# A nanobody on the strand face of a Flavobacterium lipocalin-like domain

## The starting interface

The target is a lipocalin-like domain-containing protein from Flavobacterium, and the binder is a nanobody of 114 residues. Both are numbered sequentially along the chains shown, so the nanobody numbers follow no antibody scheme.

Target sequence: MKRSLFLGGMAVLLFACSSPIPEKDLVKLNGYWEITKAEHPEGEPIDYKASTTVDYLQIKGKSGFRQKVMPQLDGTFRTNTLQEKITLKDSNATWYLHYQTDYGRWKEALVKLSDSVLVLKNDENIEYRYKKFKPFSRK

Starting nanobody: QVQLVESGGGLVQAEGSLRLSCLVSGDTAYLVYLGWYRQAPGKQREFVARISYGGSTKYADSVRGRFTISKDNSKKTLYLQMGSLQPEDTAVYYCRLTGRRTYWGQGTQVTVSS

Predicted complex (target, then binder):
């Protein structure tokens, strides 16, 4: 009487390289972000050079906005651009930023978030990488 | 906000040529691709060609060797040079910009008579 116990595929694949971003970390979205890079799986990476604008993100709880702003040498910001309304939603252990304006709706997956780095992926699988921008200081 | 305005469509005989243009206006700071899609009556919109920010191109198999995509950054214009046109190329042709979100033009009609 042969008993073969096939413990098929119980190797737990630990996702040691990628952890879900905890809700408490969403506050790190707040601030100014400068685009550095875009990547698409089927294309070459794009390195963005210095821009006169950055993105300002303001998040309170799971709501907020994104707005393009122009840093000034005196540490202030100018803007005459539309605010994109943000709603944060969790789906399958991934946070999504849902954007809304009068001209449409879209979303981006939150891929990476730290105090200095932000990575967002859109529905075309393009990953946009940003670095934290510190406002200019005036003395 | 981005606007895309196509032009250059029309009626042409089989084996003929046309050049489509797409004027791009507005904020393109996060641009990755510019491209052309087409939709024939009763069919789904299909990919034709794209060009990346860095200049790499991709073509649908059905148009490879007959169509050429290009761009002129100083004129903010995307082009599609269409040669050896066949009746099967008859469609509305749409310009597409891919960045953080996707934008479409309103389309230009191309009609190839046999």
């Amino acid at each position: 009487m042969k008993r073969s116990l096939f413990l098929g595929g119980m190797a737990v694949l630990l996702f040691a390289c990628s952890s879900p971003i905890p809700e408490k970390d969403l506050v790190k979205l707040n601030g100014y972000w400068e685009i550095t890079k875009a990547e698409h799986p089927e294309g070459e990476p794009i390195d963005y050079k210095a821009s006169t604008t950055v993105d300002y993100l303001q998040i309170k709880g799971k709501s907020g906005f994104r707005q393009k702003v122009m840093p000034q040498l005196d540490g202030t910001f100018r803007t005459n651009t539309l605010q994109e309304k943000i709603t944060l939603k969790d789906s399958n252990a991934t946070w999504y930023l849902h954007y809304q304006t009068d001209y449409g709706r879209w979303k981006e997956a939150l891929v990476k978030l730290s105090d200095s780095v932000l990575v967002l992926k859109n529905d075309e699988n393009i990953e946009y990488r940003y670095k934290k921008f510190k406002p200019f200081s005036r003395k | 906000q981005v606007q895309l305005v196509e032009s250059g469509g029309g009626l042409v005989q089989a084996e003929g040529s046309l050049r489509l243009s797409c004027l791009v206006s507005g904020d393109t700071a996060y641009l990755v691709y510019l491209g052309w899609y087409r939709q024939a009556p009763g069919k789904q919109r299909e990919f034709v060609a794209r060009i990346s920010y860095g200049g790499s191109t991709k073509y649908a198999d059905s148009v490879r060797g007959r169509f050429t995509i290009s761009k002129d950054n100083s004129k903010k214009t995307l082009y599609l040079q269409m040669g050896s046109l066949q009746p099967e190329d008859t469609a509305v042709y749409y310009c597409r910009l891919t960045g953080r979100r996707t934008y479409w033009g309103q389309g230009t009609q191309v009609t190839v008579s046999s």

Every structure here is modelled, and every ranking comes from a computational model's judgement of those modelled interfaces, not from a measurement.

The nanobody sits across a face of β-strands and the loops beside it. From CDR1, D27 forms a salt bridge with target K68, Y30 lies against I35 and Y128 and hydrogen-bonds to D55, and Y33 meets H40. In CDR2, R50 and K58 pair with E42, while Y53 covers I46. In CDR3, R96 pairs with E124, and R100 forms a salt bridge with D55, contacts R66 and Y128, and hydrogen-bonds to Y130. G99 and R100 also use their backbones to hydrogen-bond to N122 and Y128. R101 lies on W106. This design is the first baseline.

## The CDR2 edge and the tip of CDR3

The first mutant, S52G + R101E, ranks worse, so the baseline stays. S52 makes only light contact with target E44, and G52 loses it. R101 lies on W106 and hydrogen-bonds to the backbone of Y103; E101 keeps W106 but comes near E84. Repulsion between those two acids is a plausible reason.

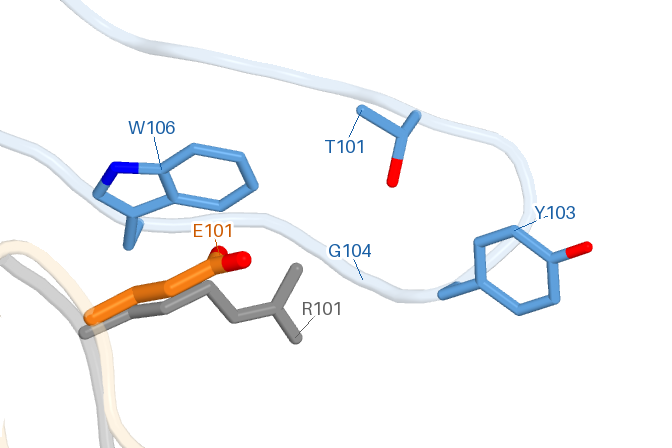
Close-up of R101E, with the old side chain in gray, the new one in orange and target residues T101, Y103, G104 and W106 in blue. Here and below, any dashes link polar atoms that lie close in one sampled model; only those that persist from model to model count as bonds in the text.

Y53L + T102S ranks about the same, and the baseline is kept. L53 covers target I46 as Y53 did, and S102 grazes E124 much as T102 did. Leucine is also nonpolar, which probably explains why I46 accepts the swap.

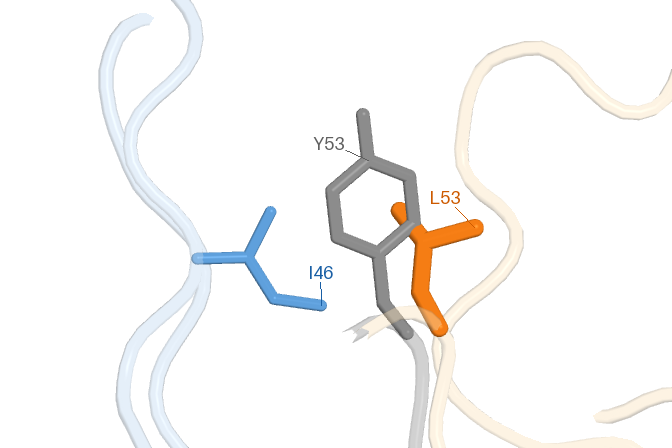
Close-up of Y53L beside target residue I46.

## CDR1 against the strands

A29Y + G99L ranks worse and is not carried forward. A29 only grazes target Y48 and K68, whereas Y29 lies against I35 and Y48. L99 keeps the backbone hydrogen bonds of G99 to N122 and Y128, but neighboring R100 loses its own to N122. The added contact does not pay off, perhaps because leucine's bulk disturbs CDR3.

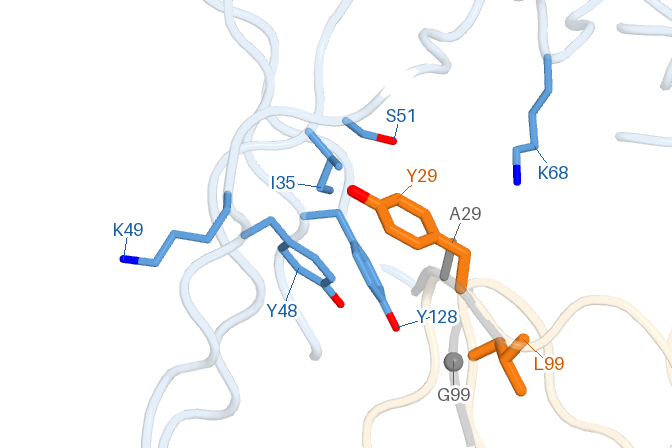
Close-up of A29Y and G99L with target residues I35, Y48, K49, S51, K68 and Y128.

L31F + R50L ranks about the same, leaving the baseline in place. F31 keeps the backbone hydrogen bond of L31 to target Y48. L50 cannot form the salt bridge of R50 with E42, and K58 loses its own bridge there too; Y30 also loses its hydrogen bond to D55. New contacts from Y53 to Y48 and from T102 to E124 may offset these losses.

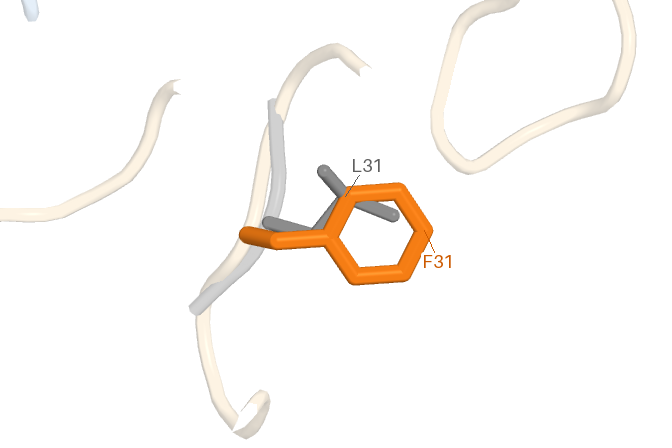
Close-up of L31F, where no target residue is close enough to be drawn.

L31V + R100Q ranks worse, so the baseline holds. The nanobody also settles in a different pose. V31 has no lasting contact, and Q100 rests against target I35 and Y48 instead of pairing with D55 and reaching Y128 and Y130. Glutamine carries no charge, so losing the attraction to D55 likely contributes.

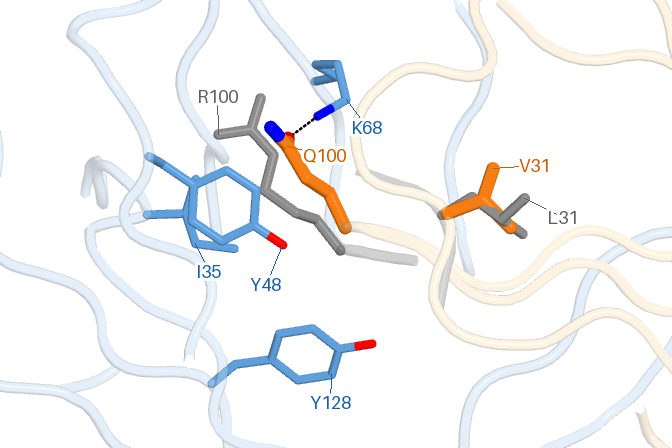
Close-up of L31V and R100Q, with the old binder laid onto the new pose and target residues I35, Y48, K68 and Y128 shown.

Y30I + S52P ranks far worse, and the baseline remains. Y30 had joined aromatic contact with target Y128 to a hydrogen bond with D55, while S52 only brushed E44. The model cannot place this mutant reliably, so its new contacts say little. Isoleucine has neither the ring nor the hydroxyl of tyrosine, a likely part of the problem, though proline's effect cannot be separated.

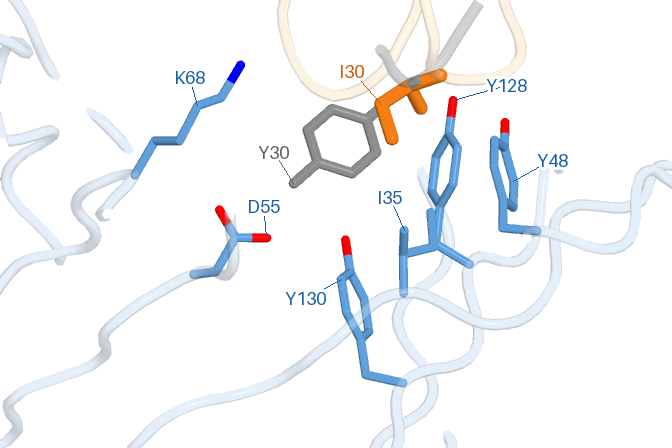
Close-up of Y30I with target residues I35, Y48, D55, K68, Y128 and Y130.

## The ends of CDR3 and the start of CDR1

R96G + T102N ranks far worse, and neither change is kept. R96 forms a salt bridge with target E124, which T102 touches lightly. No dependable placement is predicted for the mutant. Glycine cannot replace the arginine's charge, so the lost bridge is a reasonable suspect.

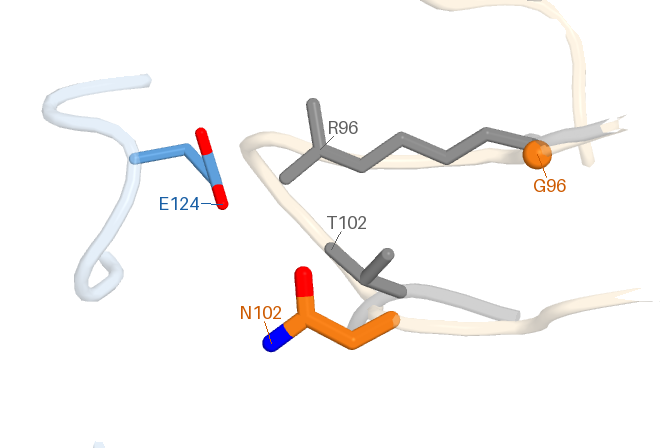
Close-up of R96G and T102N, with the mutant laid onto the earlier design's pose beside target residue E124.

A29I + R101D ranks better, and both changes enter the baseline. Where A29 grazed target Y48 and K68, I29 lies on Y48 and forms a backbone hydrogen bond to it. D101 stays on W106 but gives up the hydrogen bond of R101 to the Y103 backbone. Y33 now also touches E42 and I126. Isoleucine's larger nonpolar surface may help at Y48, but the two changes were not tested apart.

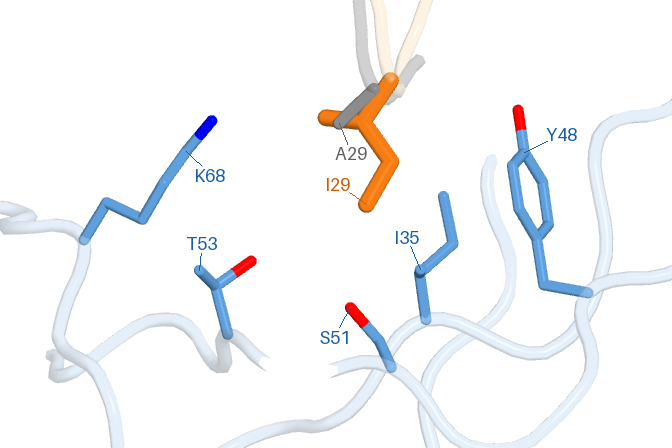
Close-up of A29I with target residues I35, Y48, S51, T53 and K68.

## The middle of CDR1 and the arginine of CDR3

Y30R + L31Q ranks far worse against the new baseline, which stands. Y30 touches target I35, K68 and Y128 and hydrogen-bonds to D55; L31 just meets I46. The mutant has no trustworthy pose to compare. Arginine near K68 would bring like charges together, one possible reason.

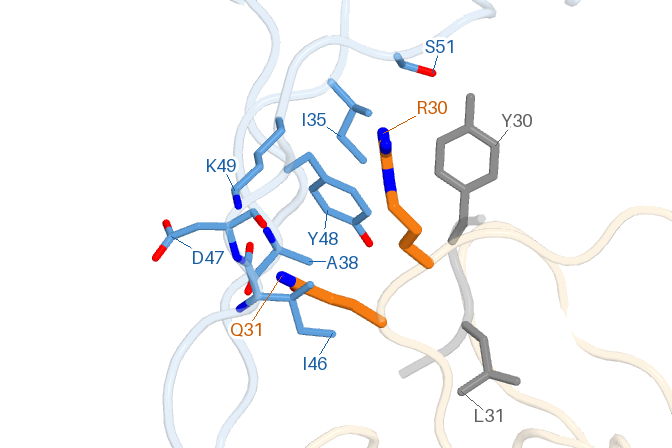
Close-up of Y30R and L31Q, with the mutant laid onto the earlier design's pose and target residues I35, A38, I46, D47, Y48, K49 and S51 shown.

K58N + R100V ranks far worse and is dropped. N58 actually improves on the light touch of K58, hydrogen-bonding to target E42. V100, however, loses the salt bridge of R100 with D55 and its contacts with Y128 and Y130, keeping only a backbone hydrogen bond to R66. The pose shifts, and I29 leaves Y48. An uncharged valine cannot pair with D55, which probably outweighs the gain at E42.

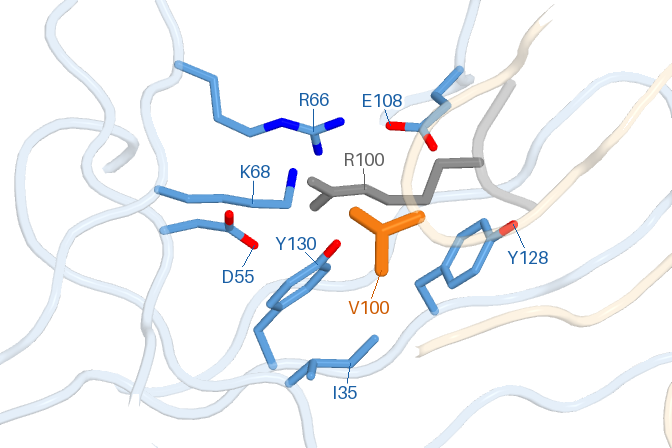
Close-up of R100V with target residues I35, D55, R66, K68, E108, Y128 and Y130.

## CDR3 over the tryptophan and the strand backbone

S56F + D101K ranks about the same, so the baseline is unchanged. F56 loses the slight contacts of S56 with target E42 and G43, and K101 stays on W106 as D101 did. That shared contact may be why reversing the charge matters little here.

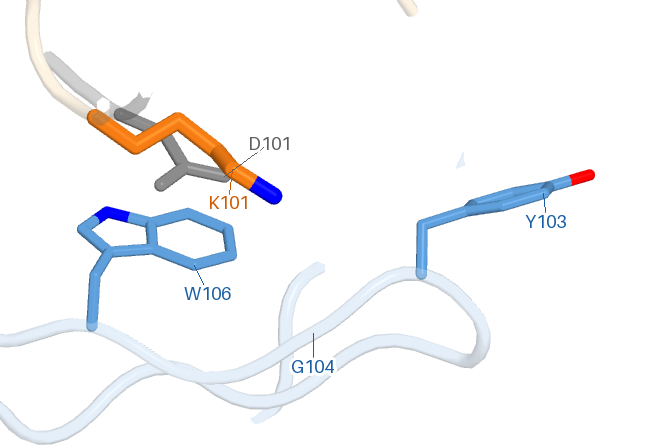
Close-up of D101K with target residues Y103, G104 and W106.

Y30H + G99N ranks far worse, and the baseline stays. H30 touches target Y48 but loses I35, Y128 and the hydrogen bond of Y30 to D55. N99 merely grazes Y128, without the backbone hydrogen bonds of G99 to N122 and Y128. The pose shifts as well. Histidine's smaller ring may not fill the tyrosine's place, though either change could be responsible.

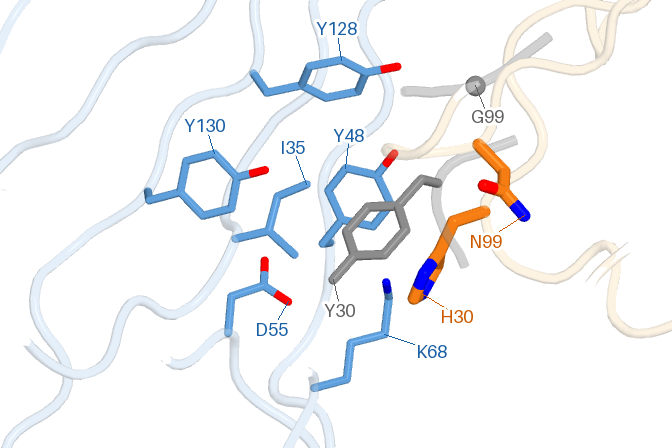
Close-up of Y30H and G99N with target residues I35, Y48, D55, K68, Y128 and Y130.

S56T + G99A ranks far worse and goes no further. T56 still brushes target E42. A99 keeps the backbone hydrogen bond of G99 to Y128 but not the one to N122, and I29 loses Y48. Even a methyl group may be unwelcome at this position, but the lost contacts alone do not clearly explain so large a drop.

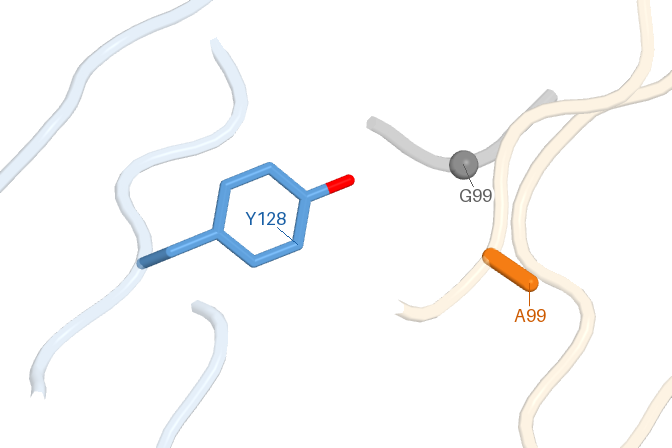
Close-up of G99A beside target residue Y128.

G99A + D101P ranks far worse, leaving the baseline as it is. A99 again keeps target Y128 and loses N122, while P101 still lies on W106. I29 again loses Y48, and Y30 loses its backbone hydrogen bond to Y128. Proline's rigidity may add to the disturbance, but the pair does not show how much.

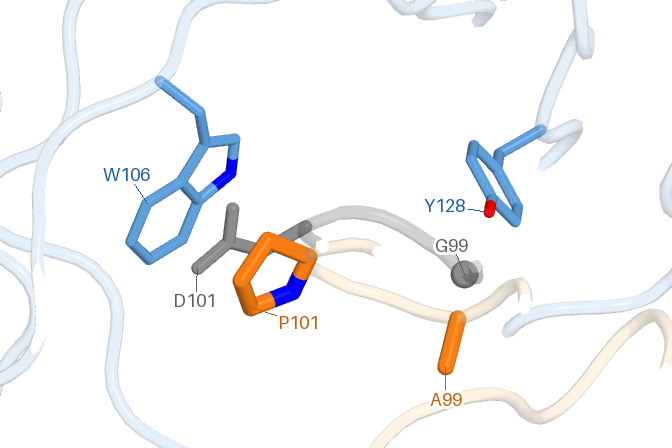
Close-up of G99A and D101P with target residues W106 and Y128.

## The CDR1 tyrosines and their surroundings

L31R + Y33K ranks far worse, and the baseline is retained. L31 lightly touches target I46, while Y33 meets H40, E42 and I126 and hydrogen-bonds to H40. The model finds no dependable pose for the mutant. Lysine has no aromatic ring to rest on H40, a plausible cost.

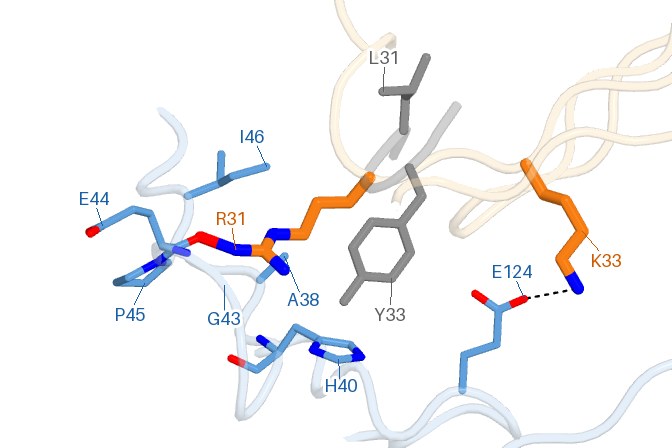
Close-up of L31R and Y33K with target residues A38, H40, G43, E44, P45, I46 and E124.

Y30H + D101G ranks far worse, so nothing changes in the baseline. H30 keeps target I35 and gains Y48, but loses Y128 and the hydrogen bond of Y30 to D55. G101 only skims W106, where D101 had rested. Lacking a side chain, glycine offers W106 little surface, which may add to the loss at position 30.

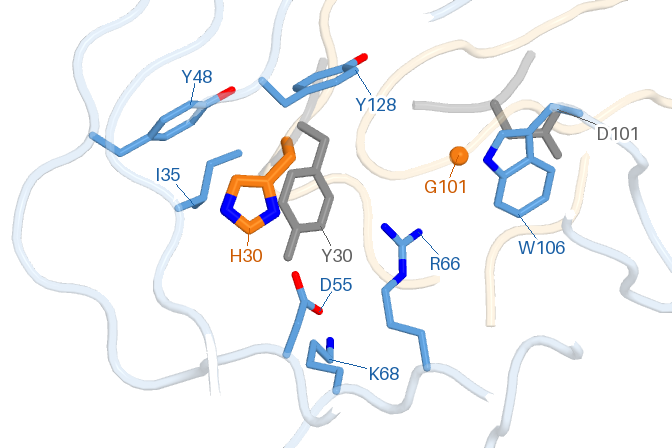
Close-up of Y30H and D101G with target residues I35, Y48, D55, R66, K68, W106 and Y128.

Y33R + D101P ranks far worse and is set aside. Y33 rests on target H40, E42 and I126, and D101 on W106. The mutant's placement is unreliable, so the fate of these contacts is unclear. Arginine could attract E42, but it lacks the aromatic ring, which may matter more.

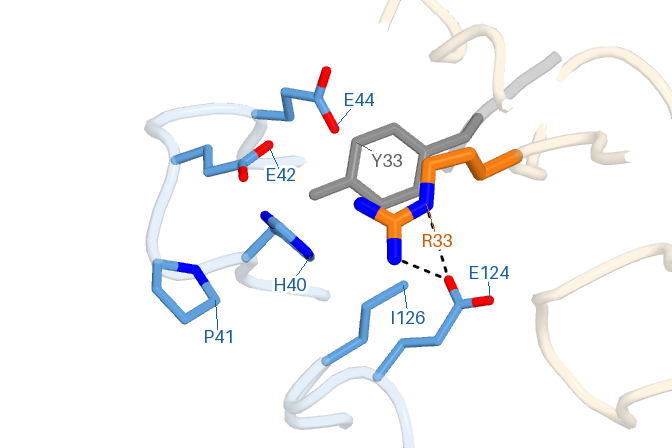
Close-up of Y33R with target residues H40, P41, E42, E44, E124 and I126.

Y33F + T102V ranks better, and both changes join the baseline. F33 stays on target H40 but gives up the hydrogen bond of Y33 and its contacts with E42 and I126. V102 rests against E124, where T102 made no lasting contact. Keeping the ring while shedding a polar hydroxyl may suit this spot, though V102 could equally account for the gain.

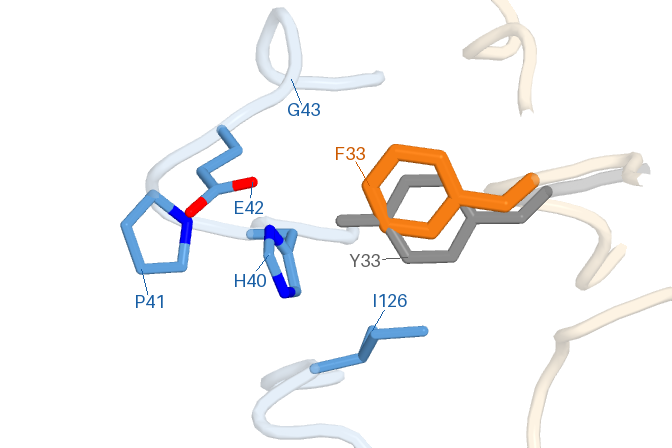
Close-up of Y33F with target residues H40, P41, E42, G43 and I126.

## The complete interface

The last baseline is the best design overall. It differs from the start by A29I, Y33F, R101D and T102V.

Final nanobody: QVQLVESGGGLVQAEGSLRLSCLVSGDTIYLVFLGWYRQAPGKQREFVARISYGGSTKYADSVRGRFTISKDNSKKTLYLQMGSLQPEDTAVYYCRLTGRDVYWGQGTQVTVSS

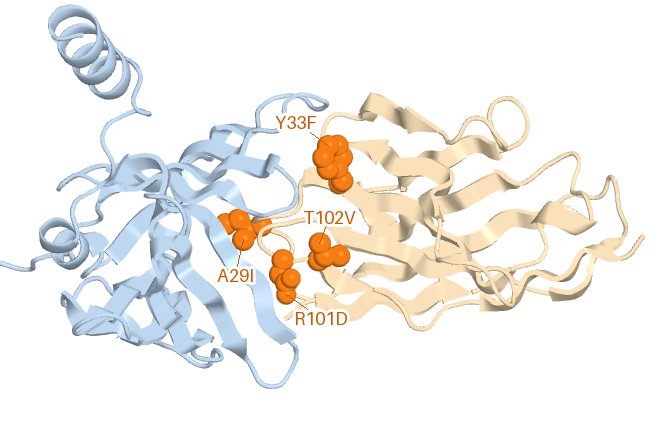
The whole final complex, with the target in pale blue, the binder in pale orange and the side chains that differ from the start as orange spheres.

## What this target wants from a binder

The predictions favor a CDR1 that lays nonpolar and aromatic side chains on the strands. Position 30 looks best as tyrosine, touching target I35 and Y128 near D55; isoleucine, arginine and histidine all come with large predicted losses, though always beside a second change. Position 33 seems to want an aromatic ring on H40, as lysine and arginine fare badly and phenylalanine appears in a better-ranked pair. At position 29, isoleucine is favored against Y48, but tyrosine's poor result alongside G99L shows that extra contact alone is no guarantee. Position 31 tolerates phenylalanine; its polar replacements appear only in pairs that rank far worse.

In CDR3, the predictions favor arginine at position 100, where it can pair with D55; glutamine and valine both lose that bridge. Glycine is the safest choice at 99, since leucine, asparagine and alanine all accompany worse rankings. R96 is worth keeping for E124, on the evidence of one paired change. Position 101 needs a side chain that rests on W106: aspartate and lysine are both accepted, whereas glutamate, glycine and proline appear only in losing pairs. Valine at 102 is promising but untested alone.

CDR2 looks more forgiving. Leucine can replace Y53 over I46, and losing the R50 bridge to E42 is tolerated alongside L31F. Changes at S52 look riskier, but no mutant isolates them.